Side-chain replacements in a minibinder against a DUF1403 family protein

The target is a DUF1403 family protein from Mesorhizobium.

Target sequence: MVLATGDVAPTPWRDRQAALGDLRRRVAIQSSVDAADGVRARRILFALGEPPADLLAALDALDRFERAIVECDDPSVIEARRLNCLAVLDRLAANGQPRASC

Starting binder sequence: SEAAKQAKRKRMMKLFKSHLDQFHEFFQIYIEQTQAEIQQMKESGEDPKKVQAAIDQFKKDYGLWEQAIENIKQNRDDFLAKN

All structures and effects on binding here are computed rather than measured, and each outcome reflects how a structure prediction model rates the interface.

How does L15T/E25S compare with the starting binder, which is the first reference? The mutant scores below it. Both replacements put small hydroxyl side chains on the binder's first helix. The model cannot place either design reliably on the target, so contacts offer no explanation, and the start remains the reference.

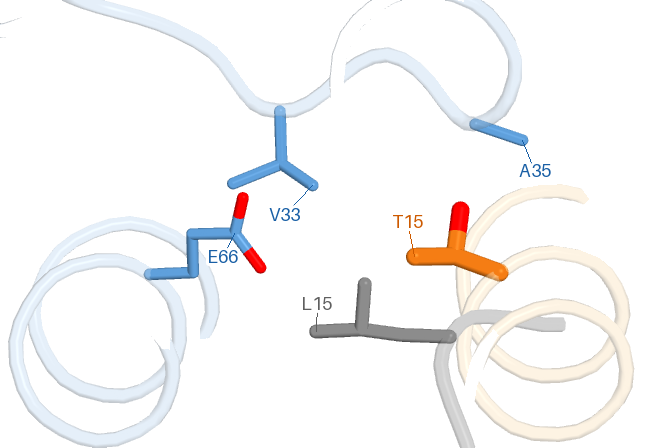
L15T is shown near target Val33, Ala35 and Glu66, with the old side chain gray, the new one orange and target residues blue. Each close-up shows one of several predicted models, with close polar atoms joined by dashes; a bond that most other predictions lack is treated as absent in the text.

What does L15Y/W65R do? It makes the design less likely to bind, by the model. The binder gains an aromatic ring on its first helix and trades one for a positive charge on its second. Its position on the target is still uncertain, which leaves the cause open, and neither replacement is kept.

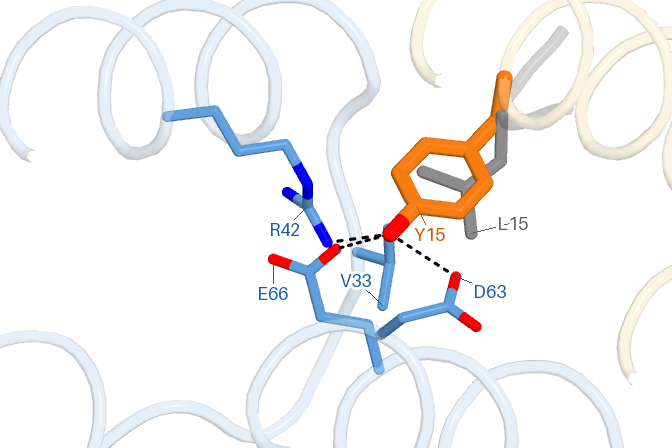
L15Y is shown with target Val33, Arg42, Asp63 and Glu66.

How does L15W/E25A fare? It scores far above the start and becomes the reference. The binder now has a defined position, with its Trp15 resting against target Asp63, Glu66 and Arg67, while its Ala25 makes no lasting contact. The broad indole ring may cover the carbon portions of these charged side chains better than leucine, threonine or tyrosine can. Alanine also favors helices, however, and the two effects are not separated.

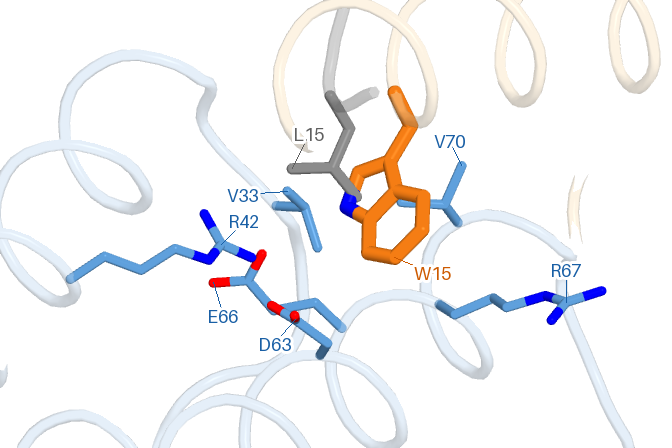
L15W appears among target Val33, Arg42, Asp63, Glu66, Arg67 and Val70.

What follows from F26L/Y30W, further along the first helix? By the model, this mutant is more likely to bind, and both replacements carry forward. Binder Leu26 keeps the phenylalanine's contacts with target Arg43 and Phe46 but leaves Arg42, as does binder Gln22. Binder Trp30 reaches target Phe46 as well as Pro52, where tyrosine meets only the proline, and binder Gln33 also settles against Phe46. Fuller burial of that nonpolar ring plausibly outweighs the losses.

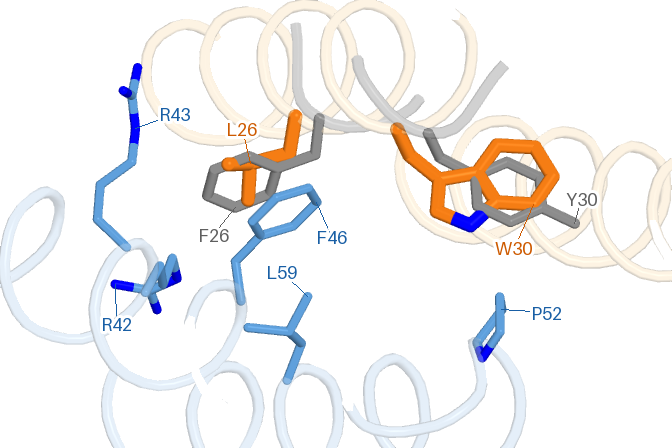
F26L and Y30W are drawn with target Arg42, Arg43, Phe46, Pro52 and Leu59.

Where does R11V/L64F rank? It falls far below the reference. Binder Arg11 hydrogen-bonds to the backbone of target Val70, whereas valine can only lean against that residue. On the second helix, binder Phe64 meets target Ala53 just as leucine does. Binder Trp15 also loses a hydrogen bond to target Glu66, and binder Gln33 leaves target Phe46, suggesting a disturbance that spreads along the interface.

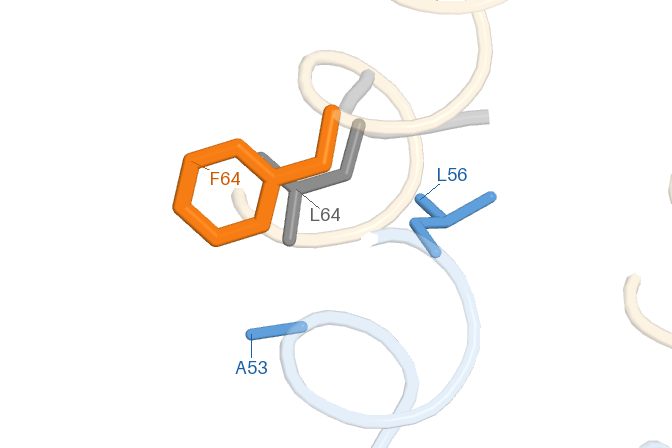
L64F is shown beside target Ala53 and Leu56.

What is the effect of F23Y/L26F? The mutant scores about level with the reference, which stays. Binder Tyr23 keeps its contacts with target Leu59 and Asp63, adds Leu56 and hydrogen-bonds to Asp63. Binder Phe26 and Gln22 regain target Arg42, and the glutamine bonds to the backbone of target Val39. These gains may be offset as binder Trp15 and Gln33 part from target Val70 and Phe46, respectively.

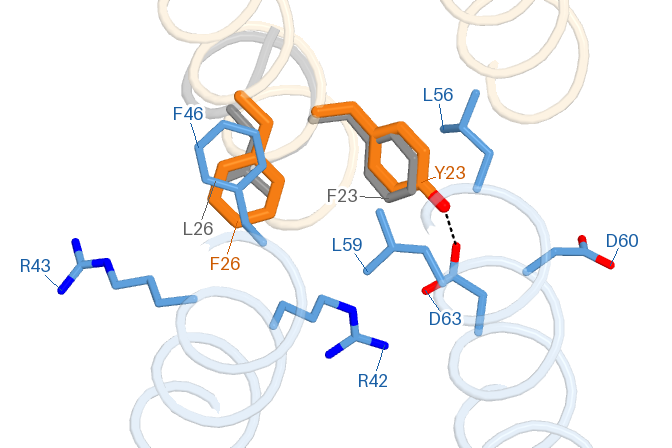
F23Y and L26F appear with target residues including Arg42, Phe46, Leu56, Leu59 and Asp63.

How does the binder respond to A68L/F79Q on its second helix? It is far less likely to bind, by the model, and has no dependable placement. In the reference, binder Ala68 sits against target Leu56, and binder Phe79 grazes target Arg67 and Glu71. Leucine may be too bulky for the alanine's space, though losing the phenylalanine could matter too.

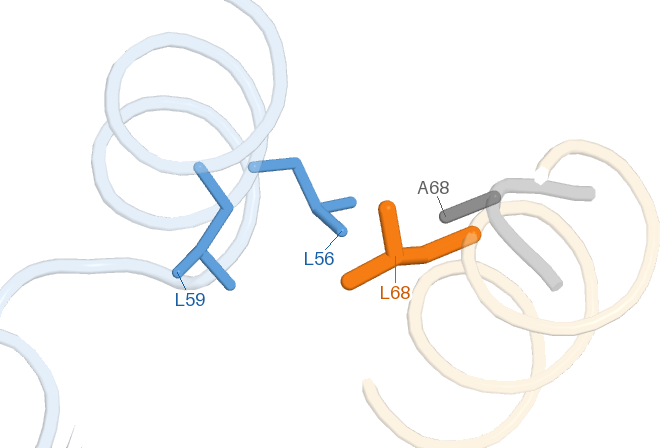
A68L is drawn next to target Leu56 and Leu59.

What happens with R11T/D61Y? This mutant scores far below the reference. Binder Thr11 only brushes target Val70, apparently too short to make the arginine's backbone hydrogen bond. Binder Tyr61 lies against target Pro52 as aspartate does, so its ring finds no new partner, and binder Ala68 loses touch with target Leu56.

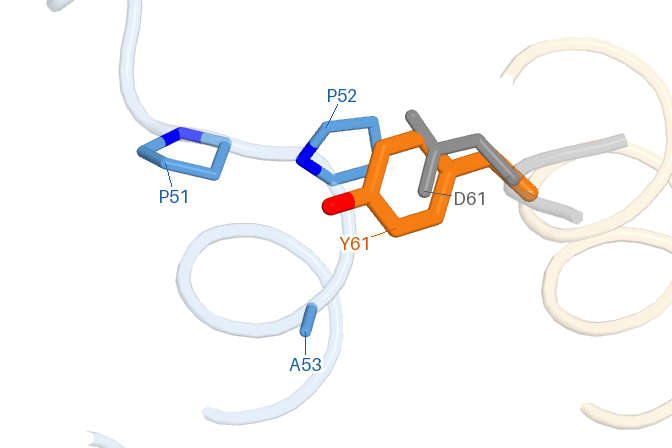
D61Y is shown by target Pro51, Pro52 and Ala53.

How does K8G/F16V compare? The model rates it far less likely to bind. Binder Lys8 lies against target Glu71 and binder Phe16 skims target Arg67, but neither smaller replacement holds a contact. Although binder Asn75 closes on target Arg67, binder Trp15 loses its bond to target Glu66, and binder Trp30 and Gln33 leave target Phe46. Glycine may also loosen the first helix.

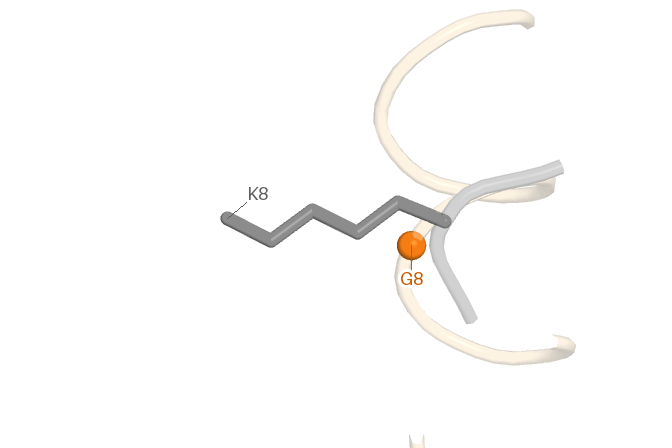
K8G is shown with the old binder laid onto the new pose and no target residue near enough to draw.

What comes of K8Y/A68I? It scores far below the reference. The model no longer settles on a bound arrangement, whereas the reference holds binder Lys8 against target Glu71 and binder Ala68 against target Leu56. Tyrosine removes a positive charge beside an acid. Isoleucine, like leucine earlier, adds bulk at binder position 68, which suggests a tight fit there without proving it.

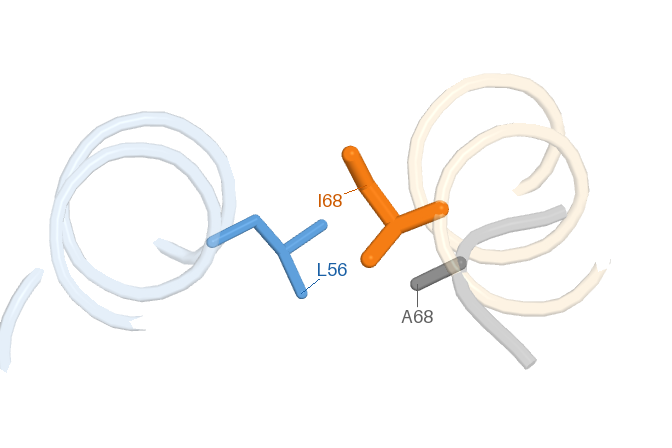
A68I appears beside target Leu56.

Where does W65V/N75E stand? It is much less likely to bind than the reference, by the model. Binder Trp65 covers target Leu55 and Leu56, while valine hardly reaches Leu56. Binder Glu75 turns the asparagine's faint contact with target Arg67 into a salt bridge, but lies near the like charge of target Asp60. Binder Phe23 also leaves target Asp63. Lost packing and repulsion probably outweigh the new bridge.

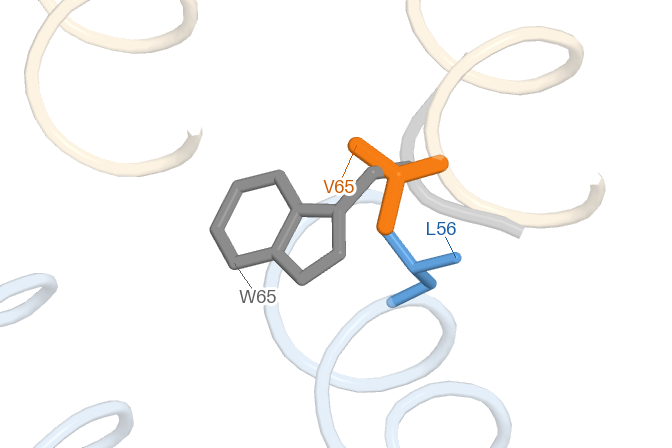
W65V is drawn with target Leu56, the old binder laid onto the new pose.

What does F16L/L64V do? The mutant lands far below the reference. Binder Leu16 gives up the phenylalanine's light touch on target Arg67, and binder position 64 switches from target Ala53 to Leu56. Such modest contact changes do not explain so large a drop, although the smaller side chains might support the binder's own fold less well.

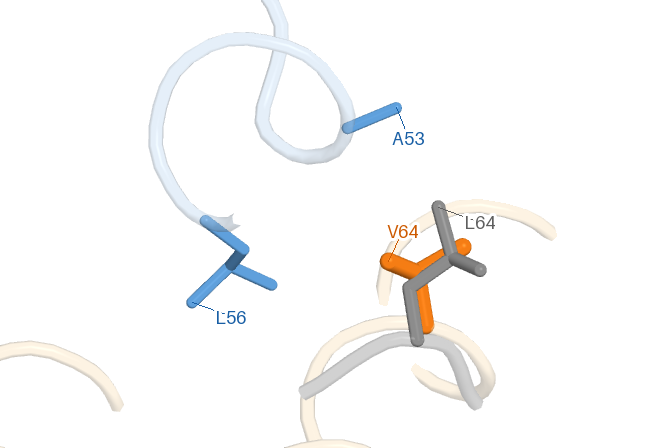
L64V is shown near target Ala53 and Leu56.

How does R11W/M12Y fare? By the model, it is far less likely to bind. Binder Trp11 touches target Val33 and Val70 without the arginine's backbone bond. Binder Met12 spans target Arg67, Val70 and Glu71, but tyrosine keeps only Val70. Binder Asn75 gains target Arg67, while binder Trp15 trades target Asp63 and Glu66 for Val33, as though the added rings displace it.

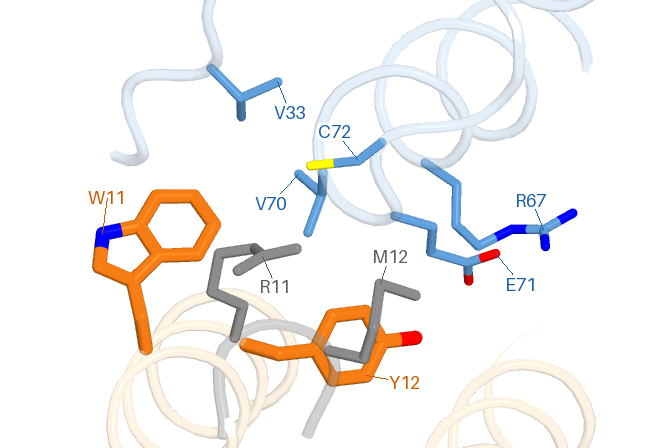
R11W and M12Y appear with target Val33, Arg67, Val70, Glu71 and Cys72.

What is the result of H19L/Q33Y? This mutant scores above the reference and takes its place. Binder His19 hydrogen-bonds to target Arg42, Asp63 and Glu66, whereas leucine simply nestles against Arg42 and Asp63, and binder Gln22 now bonds to that arginine. Binder Tyr33 drops the glutamine's contact with target Phe46 and only grazes target loop residues Val8 and Ala9. The histidine's bonds may not repay the cost of burying a polar ring, but neither replacement is tested alone.

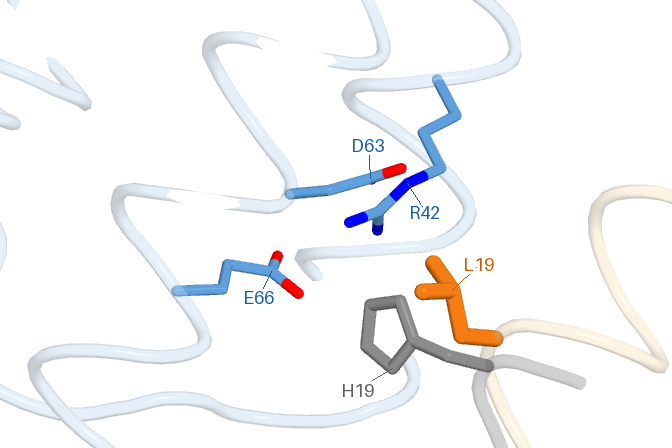
H19L is drawn among target Arg42, Asp63 and Glu66.

How does R11F/W65M compare with this reference? It scores far below, with no trustworthy placement on the target. In the reference, binder Arg11 both touches target Val70 and bonds to its backbone, and binder Trp65 lies over target Leu55 and Leu56. A phenylalanine side chain cannot donate that bond and methionine lacks a broad flat face, so either loss could be responsible.

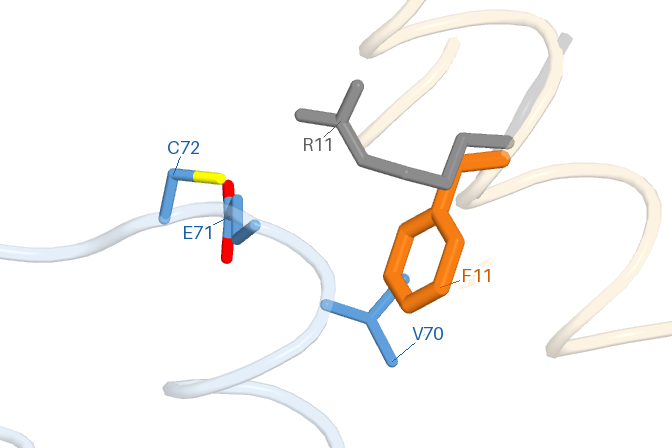
R11F is shown near target Val70, Glu71 and Cys72, with the mutant laid onto the earlier design's pose.

What follows from F23Y/Y33E? The model finds it about as likely to bind, and the reference is unchanged. Binder Tyr23 retains the phenylalanine's contacts with target Leu59 and Asp63 and adds a hydrogen bond to Asp63. Binder position 33 exchanges glancing contact with target Val8 and Ala9 for an equally light one with Phe46. The added hydroxyl again comes with no net gain, perhaps because its bond merely replaces one to water.

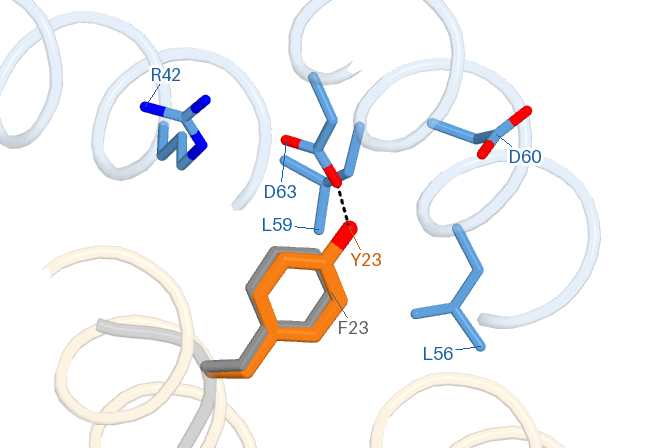
F23Y appears with target Arg42, Leu56, Leu59, Asp60 and Asp63.

Where does R11K/F79Q rank? It comes in far below the reference, and its bound position is unresolved. Lysine keeps the charge of binder Arg11 but is shorter and may not reproduce its bond to the backbone of target Val70. Binder Phe79 only skims target Arg67 and Glu71, yet both mutants carrying F79Q lose their placement, so that ring might help support the binder's fold.

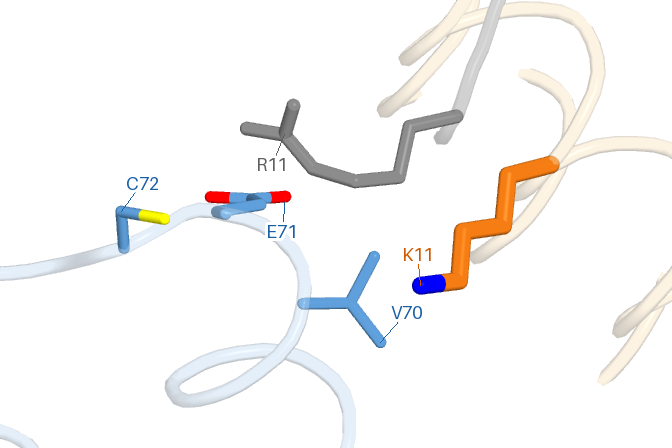
R11K is drawn beside target Val70, Glu71 and Cys72.

What happens when F23L/L26F swaps two first-helix side chains? The design becomes far less likely to bind, by the model. Binder position 23 abandons target Leu59 and Asp63 for Phe46, which binder position 26 touches both before and after. Binder Lys8 leaves target Glu71, and binder Trp15 and Gln22 lose their bonds to target Glu66 and Arg42. Since L26F is tolerated alongside F23Y, losing the ring at position 23 is the likelier cause.

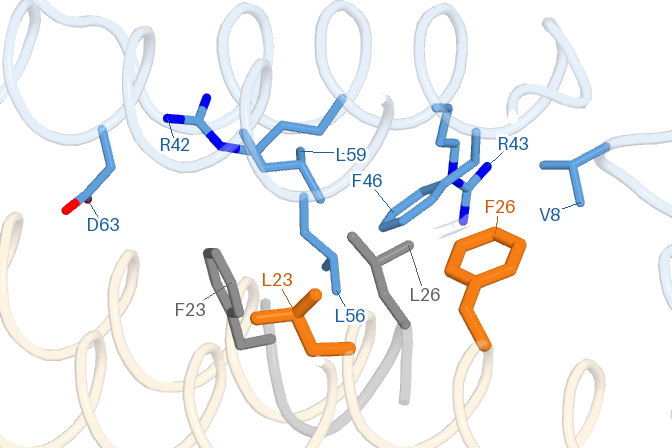
F23L and L26F are shown with target residues including Arg42, Arg43, Phe46, Leu59 and Asp63.

What is the effect of M12R/L19D? The mutant scores far below the reference and cannot be positioned with confidence. Binder Met12 otherwise lies across target Arg67, Val70 and Glu71, and binder Leu19 against target Arg42 and Asp63. Both patches mix positive and negative charges, so either new charge could meet repulsion as well as attraction, while also being costly to bury.

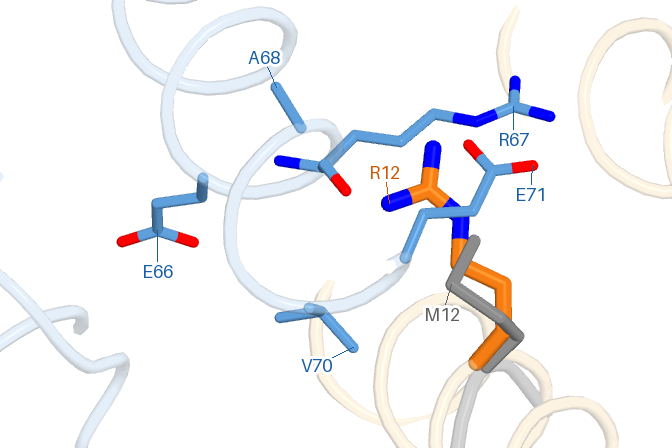
M12R appears near target Glu66, Arg67, Val70 and Glu71, with the mutant laid onto the earlier design's pose.

The best design overall carries L15W/H19L/E25A/F26L/Y30W/Q33Y. It scores far above the start, and its interface is predicted with confidence.

Final binder sequence: SEAAKQAKRKRMMKWFKSLLDQFHALFQIWIEYTQAEIQQMKESGEDPKKVQAAIDQFKKDYGLWEQAIENIKQNRDDFLAKN

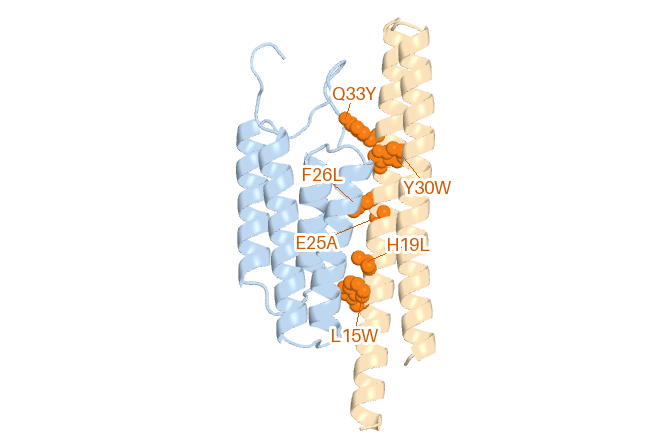
The whole final complex is shown with the target pale blue, the binder pale orange and side chains that differ from the start as orange spheres.

The predictions favor a binder that covers this target's charged helical surface mostly with nonpolar and aromatic side chains. On the binder's first helix, Trp15 lies across target Asp63, Glu66, Arg67 and Val70, flanked by binder Met12, Leu19 and an aromatic ring at position 23. Polar links complete this stretch: binder Lys8 forms a salt bridge with target Glu71, binder Arg11 bonds to the backbone of target Val70, and binder Gln22 bonds to target Arg42. Binder Leu26, Ile29 and Trp30 gather around target Phe46.

On the second helix, the predictions favor a large Trp65 over target Leu55 and Leu56 and a small Ala68 beside it, with binder Asp61 and Leu64 meeting target Pro52 and Ala53. They disfavor mutants that replace binder Lys8, Arg11, Met12 or Leu64, put a negative charge at position 19, enlarge position 68, or remove the rings at positions 16, 23, 65 or 79. Because the replacements come in pairs, each of these single-position preferences is an inference.